# Changes to a nanobody against a ferritin-like domain-containing protein

The target was a ferritin-like domain-containing protein from Nocardioidaceae.

Target sequence: MSAGTVVEALQDALAGEHAAVYAYGVIGGRLDYGTRYQDLATGLYADHRDRRDALTQYVADAGAEPVAAEAAYELPVAVESDTDAQRLGQQLEDRCSVLYAGVVATATGGPRSFAVEALGGSALAGVEWGAPSTALPGVEQP

Starting nanobody, numbered sequentially along the chain: DVQLQASGGGSVQAGGSLRLSCVASQNISRFFILGWYRQVPGSQRERVALIDDGDISYAGSVEGRFTISRDNAKNSIYLQMNNLKPEDSAVYYCRAIKRGVYWGQGTQVTVSS

Predicted starting complex, target first:
């Protein structure tokens, strides 16, 4: 029984990562090159692609067929501004956190360790999106 | 970035043995899953053997004949292949997973009748 529950959690996380990869591609393409939010989106795009590839392998290792990406996804927010990117990024990372919490609750061994690390990574990414778009970490306007 | 270097492939007659090695550029104790896959041209890569912490698993077709092991001090993963059959001919790839997936370049194993 528990193996089926773990596989379901991994597949849910994989489906979520497929959507995140698509969405971060859109965010990265809509933002001005060289800005903090564009750089953040580019880095997170790479991170989510890594997670997608790892989850694909974890599902295959368990003997199941990894869920495929959809051709496209409907984004909950059209990305037209820095604020749109911030909101979408926060939503994506919050969703990923929930999905990885599900893996942590059901998995053991390597898949669980992976999910704990991914959960922490999404929490950090949420904090990064919550910071102002300015390039510097200092307090600009208290 | 993690690099994996596979070696130990070669040609052998059926019934023979080979030992594959895979050396990592980083400490292998930090990876969540280590393993070996194999691929015949025109087919998907096939799982051969995995180490998930203390849990070791094998594909049914190799169970009892192959043994996966690791040596953390040498940053190496091994695959001991005994009683080789022509069906075992393939390119063998080591793989490590942590945040992402890392593959070795492959080493050819050819088993002749």
């Amino acid at each position: 029984m528990s193996a089926g529950t773990v596989v379901e959690a991994l597949q849910d996380a994989l489906a979520g990562e497929h959507a995140a990869v698509y969405a971060y591609g859109v965010i990265g393409g809509r933002l001005d090159y060289g800005t903090r939010y564009q750089d953040l989106a580019t880095g997170l795009y790479a991170d989510h692609r890594d997670r997608r590839d790892a989850l694909t392998q974890y599902v295959a290792d368990a003997g199941a067929e990894p869920v495929a990406a959809e051709a496209a996804y409907e984004l909950p927010v059209a990305v037209e501004s820095d604020t749109d990117a911030q909101r979408l990024g926060q939503q994506l990372e919050d969703r990923c956190s929930v999905l990885y919490a599900g893996v942590v609750a059901t998995a053991t061994g390597g898949p669980r360790s992976f999910a704990v690390e991914a959960l922490g990574g999404s929490a950090l990414a949420g904090v990064e999106w919550g910071a102002p778009s300015t390039a510097l970490p200092g307090v600009e306007q208290p | 970035d993690v690099q994996l270097q596979a070696s130990g492939g070669g040609s052998v007659q059926a019934g023979g043995s080979l030992r594959l090695s895979c050396v990592a550029s980083q400490n292998i104790s930090r990876f969540f899953i280590l393993g070996w896959y194999r691929q015949v041209p025109g087919s998907q890569r096939e799982r051969v053997a995995l180490i998930d912490d203390g849990d070791i698993s094998y594909a049914g077709s190799v169970e009892g004949r192959f043994t996966i092991s690791r040596d953390n001090a040498k940053n190496s993963i091994y695959l001991q292949m005994n009683n080789l059959k022509p069906e075992d001919s393939a390119v063998y790839y080591c793989r490590a997973i942590k945040r992402g997936v890392y593959w070795g370049q492959g080493t050819q194993v050819t088993v002749s009748s």

Every structure and binding outcome here was predicted by computation, and none was measured.

## Mutant 1: F32M and I97K

With F32M and I97K introduced, the predicted verdict was a large impairment of binding. In the starting design, our first reference, CDR1 residue F32 lay against target G110, S113, F114 and E117, while CDR3 residue I97 rested on target A54 and Y58. The mutant could not be placed reliably. Lysine may have suited that largely nonpolar patch poorly, but either change could have been responsible.

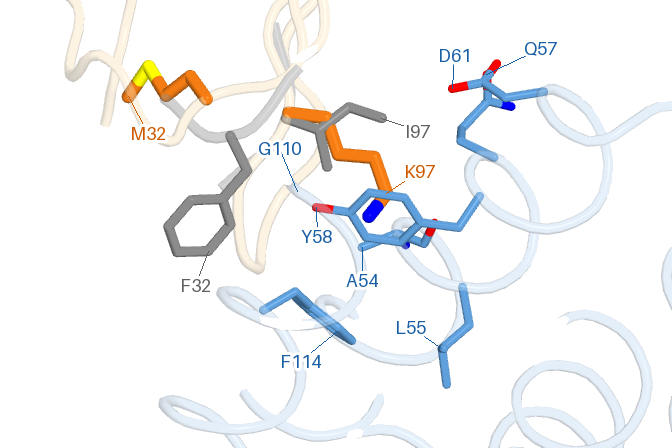
F32M and I97K overlaid on the reference pose, with old side chains gray, new ones orange and target residues, including A54, Y58 and F114, blue. Each close-up shows one of several predicted models, with close polar atoms joined by dashes; the text goes by what most predictions agree on, which may be fewer bonds.

## Mutant 2: F32G and I33S

In the predictions, F32G with I33S appeared to boost binding greatly. Glycine gave up the phenyl ring's packing and only grazed target Y58 and G110. Next to it in CDR1, serine kept the contact that isoleucine had made with Y58. Fewer contacts do not explain a gain, though removing bulk may have let the loop settle more comfortably. This mutant became the reference.

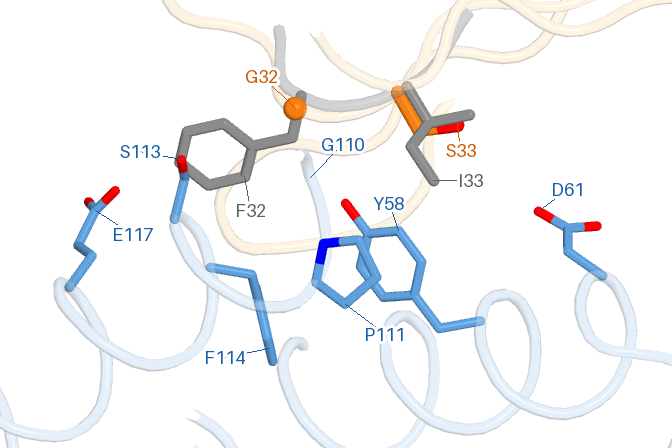
F32G and I33S near target Y58, G110, F114 and E117.

## Mutant 3: S33T and D52E

Predicted binding went down with S33T and D52E. Threonine still lay against target Y58 and added a hydrogen bond to it. In CDR2, D52 had only brushed target G109, G110 and P111, but the longer glutamate brought its negative charge close to target D61. That repulsion, along with binder I97 losing contact with target A54, may have outweighed the new bond. Neither change was kept.

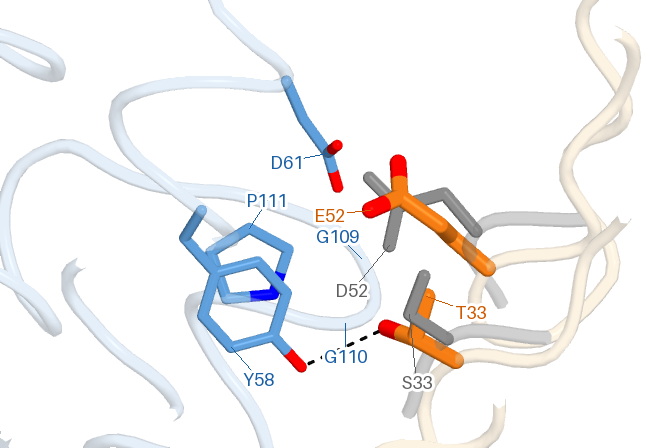
S33T and D52E near target Y58, D61 and G109.

## Mutant 4: K98R and V101A

With K98R and V101A, both in CDR3, the modelled association seemed to improve. K98 had scarcely reached target F114, whereas arginine formed a salt bridge with target E117, a plausible source of the gain. Alanine kept valine's contacts with target D53 and Q57 but lost A54. Elsewhere, binder R99 packed against E117 and binder W103 against Q57, while binder L50 left target D61. Both changes entered the reference.

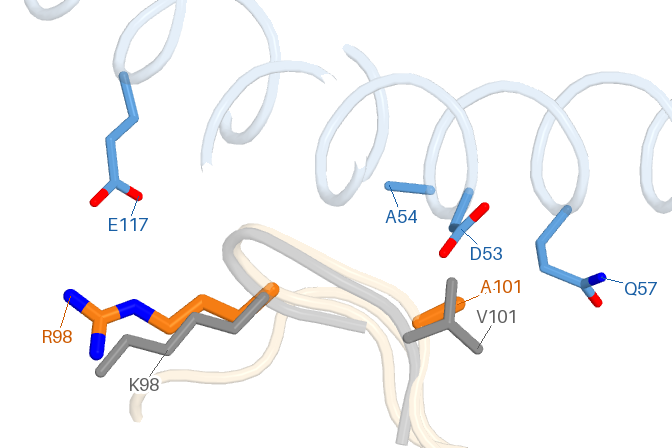
K98R and V101A near target D53, A54, Q57 and E117.

## Mutant 5: G32H, D53G and G54E

The complex bearing G32H, D53G and G54E was predicted to be tighter than the reference. Where glycine had made little contact, histidine filled the site formed by target G110, S113, F114 and E117. Its polar ring also did what phenylalanine could not, hydrogen bonding to S113, E117 and the backbone of F114. Binder S33 gained a hydrogen bond to target Y58, although binder I97 and R99 lost some packing.

In CDR2, D53G reduced packing on target G109 to a light touch, and binder position 54 had no lasting contact before or after. Histidine was thus the likeliest contributor, though it was not tested alone. All three changes were carried into the new reference.

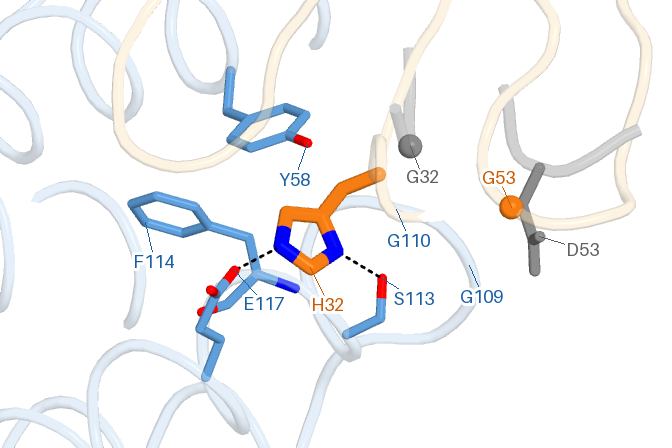
G32H and D53G near target G109, S113, F114 and E117.

## Mutant 6: G53K and R99I

Once G53K and R99I were introduced, the computed verdict was impairment. Lysine added packing against target G109 and S113, and binder D52 settled against target G110. In CDR3, however, isoleucine exchanged arginine's salt bridge with target E117 for contact with target D50. Losing a positive charge between these acidic residues probably cost more than the packing returned. The reference stood.

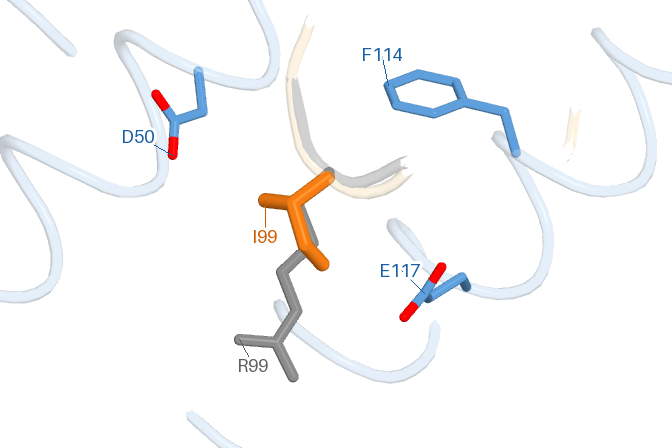
R99I near target D50, F114 and E117.

## Mutant 7: H32F and S33I

According to the modelling, H32F with S33I appeared to compromise binding severely. No dependable pose emerged. These changes restored the starting CDR1 residues, whose side chains could not form the hydrogen bonds of H32 to target S113 and E117, or of S33 to target Y58. The same pair had allowed a pose in the starting design, so its effect probably depended on the surrounding sequence. The mutant was dropped.

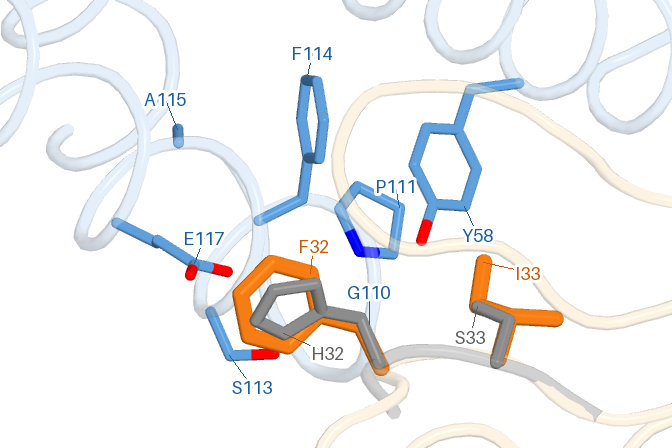
H32F and S33I overlaid on the reference pose near target Y58, S113, F114 and E117.

## Mutant 8: H32L and R99I

Predicted binding fell sharply with H32L and R99I, and the binder's position became uncertain. Leucine could not reproduce histidine's hydrogen bonds, nor isoleucine the salt bridge of arginine, so two polar links to target E117 were removed together. R99I had been less damaging in mutant 6, with a different partner, which suggested that losing H32 added to the harm. Neither change was kept.

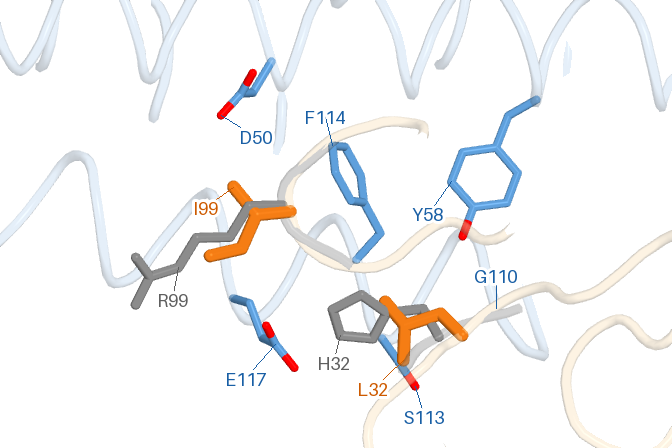
H32L and R99I near target D50, S113, F114 and E117.

## Mutant 9: D55G and A101S

With D55G and A101S, the modelled association seemed to deteriorate greatly. CDR2 residue D55 had only skimmed target T108 and G109, and glycine made no lasting contact. Serine packed against target D53, which A101 had touched lightly, and binder Y37 and D52 gained packing too. These contacts did not explain the loss, although glycine may have made CDR2 too flexible. The reference was unchanged.

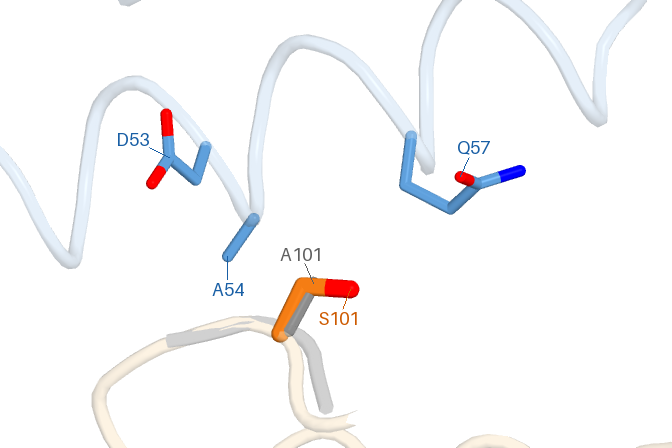
A101S near target D53, A54 and Q57.

## Mutant 10: S33G and D52N

The complex bearing S33G and D52N was expected to be much looser than the reference. Glycine lost serine's hydrogen bond and most of its contact with target Y58. Asparagine kept aspartate's faint contacts with Y58 and the target's G109–P111 stretch. The missing hydroxyl was the more visible explanation, but the lost charge could also have mattered. Extra packing by binder L50 and A101 did not compensate, and the mutant was set aside.

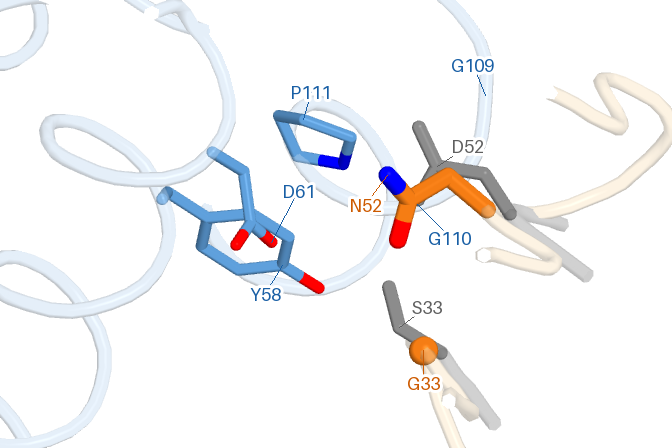
S33G and D52N near target Y58, G109, G110 and P111.

## Mutant 11: G53L and A101V

When G53L and A101V were introduced, the predicted verdict was essentially no change. Leucine packed against target G109 and S113, and valine against target D53, A54 and Q57, where the smaller residues had made little contact. Binder W103, meanwhile, lost Q57. Both positions seemed to accept more bulk without profiting from it, unless their effects cancelled. The reference stayed.

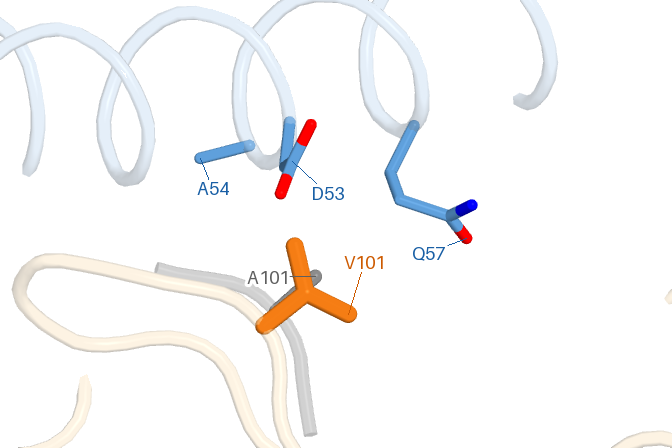
A101V near target D53, A54 and Q57.

## Mutant 12: R95S and G100D

In the calculations, R95S with G100D appeared to compromise binding. CDR3 residue R95 had packed against target Q57, hydrogen bonded to it and formed a salt bridge with target D61, all of which serine lost. Aspartate replaced a barely engaged glycine and put negative charge beside target D50 and D53. Both changes probably worsened the charge match, despite added packing by binder Y37, L50 and I97. Neither was kept.

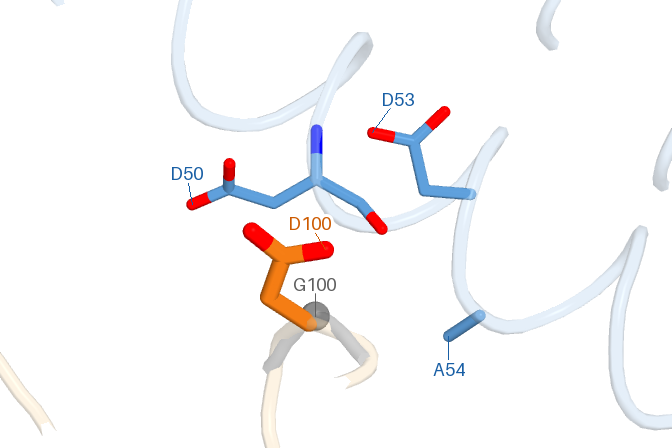
G100D near target D50, D53 and A54.

## Mutant 13: S33I, G53D and R98K

Predicted binding dropped steeply with S33I, G53D and R98K, three returns to starting residues. No trustworthy pose was found. Isoleucine removed the hydroxyl that bonded to target Y58, and aspartate added negative charge against an acidic target. Lysine kept the charge at binder position 98, but had not bridged to target E117 in the earlier design. The effects could not be separated, and the reference stood.

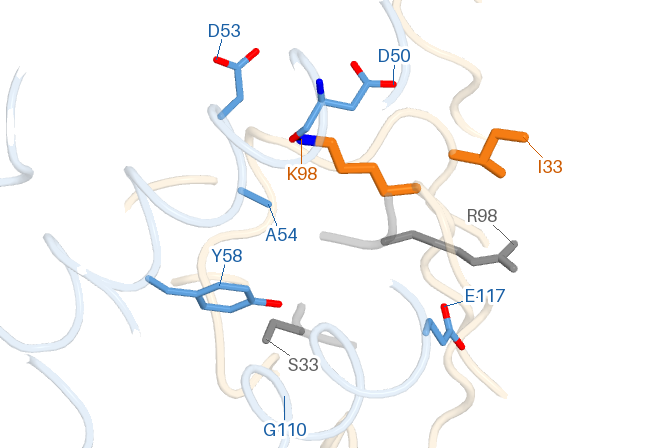
S33I and R98K near target Y58, G110 and E117.

## Mutant 14: D52Q and G100H

With D52Q and G100H, the computed association seemed to deteriorate badly. Glutamine, like aspartate, only brushed the target, while histidine gained packing and a hydrogen bond at target D50. Binder I97 and R99 also gained packing, but binder S33 lost its hydrogen bond to target Y58. The larger side chains may have shifted the binder, though the contacts hardly accounted for so large a loss. The mutant was discarded.

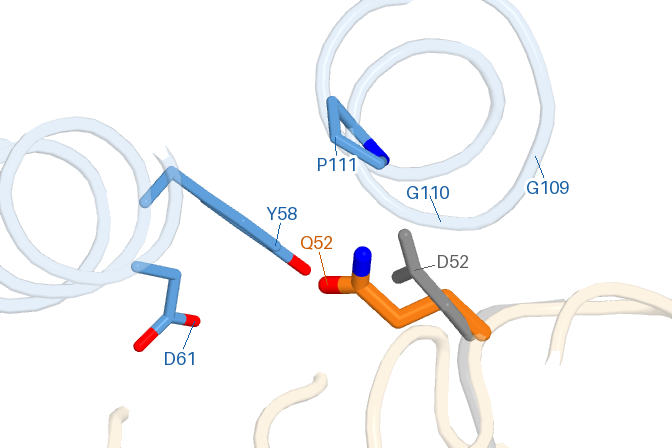
D52Q near target Y58, D61 and G109.

## Mutant 15: G53Y and R99K

The complex bearing G53Y and R99K was predicted to be about as tight as the reference. Tyrosine added packing against target G109 and S113. Lysine lost arginine's salt bridge and lay loosely near target D50, R51, A54, F114 and E117. Comparison with mutant 6 suggested that positive charge at binder position 99 mattered more than that particular bridge, although tyrosine may have offset a loss. The reference was retained.

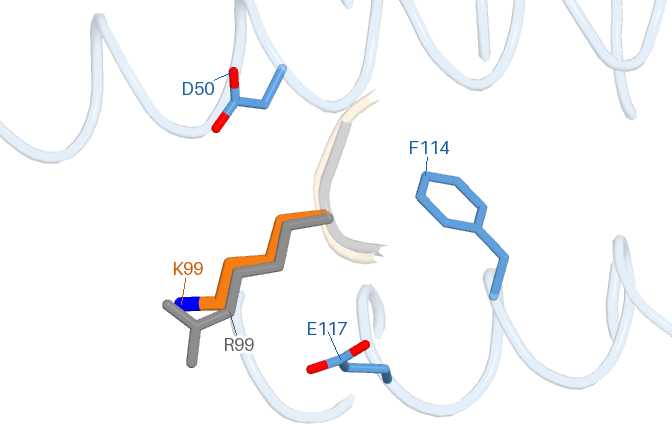
R99K near target D50, F114 and E117.

## Mutant 16: I97T, R98K and Y102Q

With I97T, R98K and Y102Q introduced into CDR3, the predicted verdict was severe impairment. The modelling did not settle on a pose. Threonine offered less nonpolar surface to target Y58, lysine put the salt bridge with target E117 at risk, and glutamine replaced a ring that had only grazed target D50. Any of these might have contributed, and none was kept.

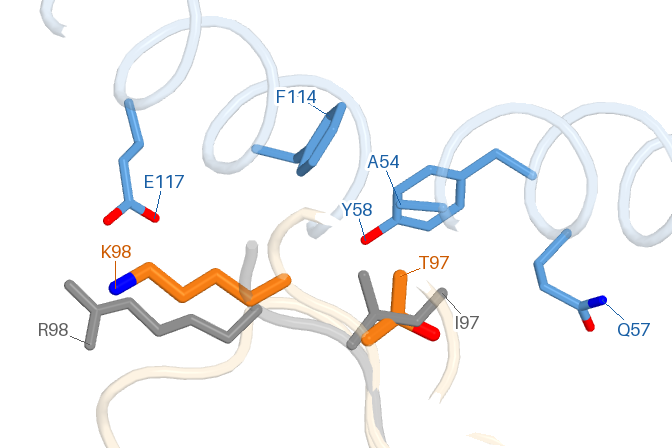
I97T and R98K overlaid on the reference pose near target Y58, F114 and E117.

## Mutant 17: S33F, D55R and R99K

In the predictions, S33F, D55R and R99K appeared to weaken binding greatly, leaving no credible pose. Phenylalanine put a large ring where serine had hydrogen bonded to target Y58, and arginine reversed the charge beside target T108 and G109. R99K had been tolerated in mutant 15, so the other two changes were the likelier causes. The reference stayed.

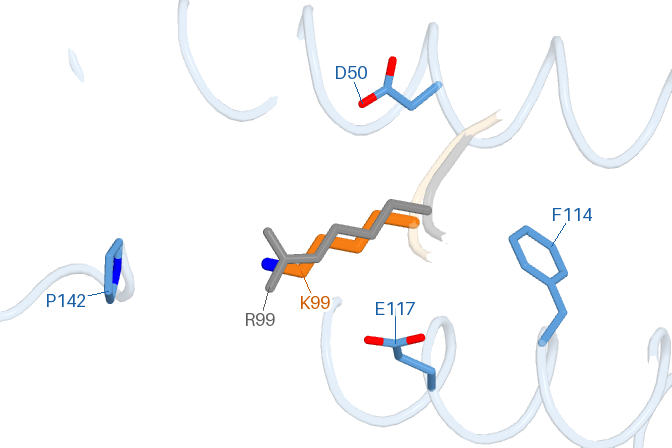
R99K near target D50, F114 and E117.

## The resulting design and what the target favored

Mutant 5 was the best design overall, with a confidently modelled interface and far stronger predicted binding than the start. It carried F32H, I33S, D53G, G54E, K98R and V101A.

Its sequence: DVQLQASGGGSVQAGGSLRLSCVASQNISRFHSLGWYRQVPGSQRERVALIDGEDISYAGSVEGRFTISRDNAKNSIYLQMNNLKPEDSAVYYCRAIRRGAYWGQGTQVTVSS

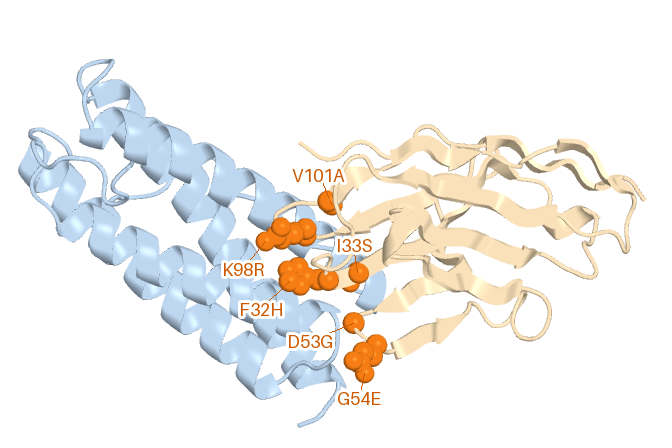
The whole complex, with the target pale blue, the binder pale orange and side chains that differ from the start as orange spheres.

Although changes were never tested singly, the predictions favored a polar CDR1. Histidine at binder position 32 combined packing with hydrogen bonds at target S113, F114 and E117, and serine at 33 offered a small hydroxyl to target Y58, against which the nonpolar binder I97 also rested.

They also favored a positively charged CDR3, with R95 engaging target Q57 and D61, R98 pairing with target E117, and arginine or perhaps lysine at 99. From the framework, binder Y37 hydrogen bonded to D61 and binder W103 packed against Q57.

Binder positions 53 and 101 tolerated some added bulk, whereas every mutant that replaced binder D52, D55 or G100 fared worse. The predictions argued against large nonpolar side chains at binder positions 32 and 33, against removing CDR3's positive charges, and against placing acidic side chains close to target D50, D53 or D61.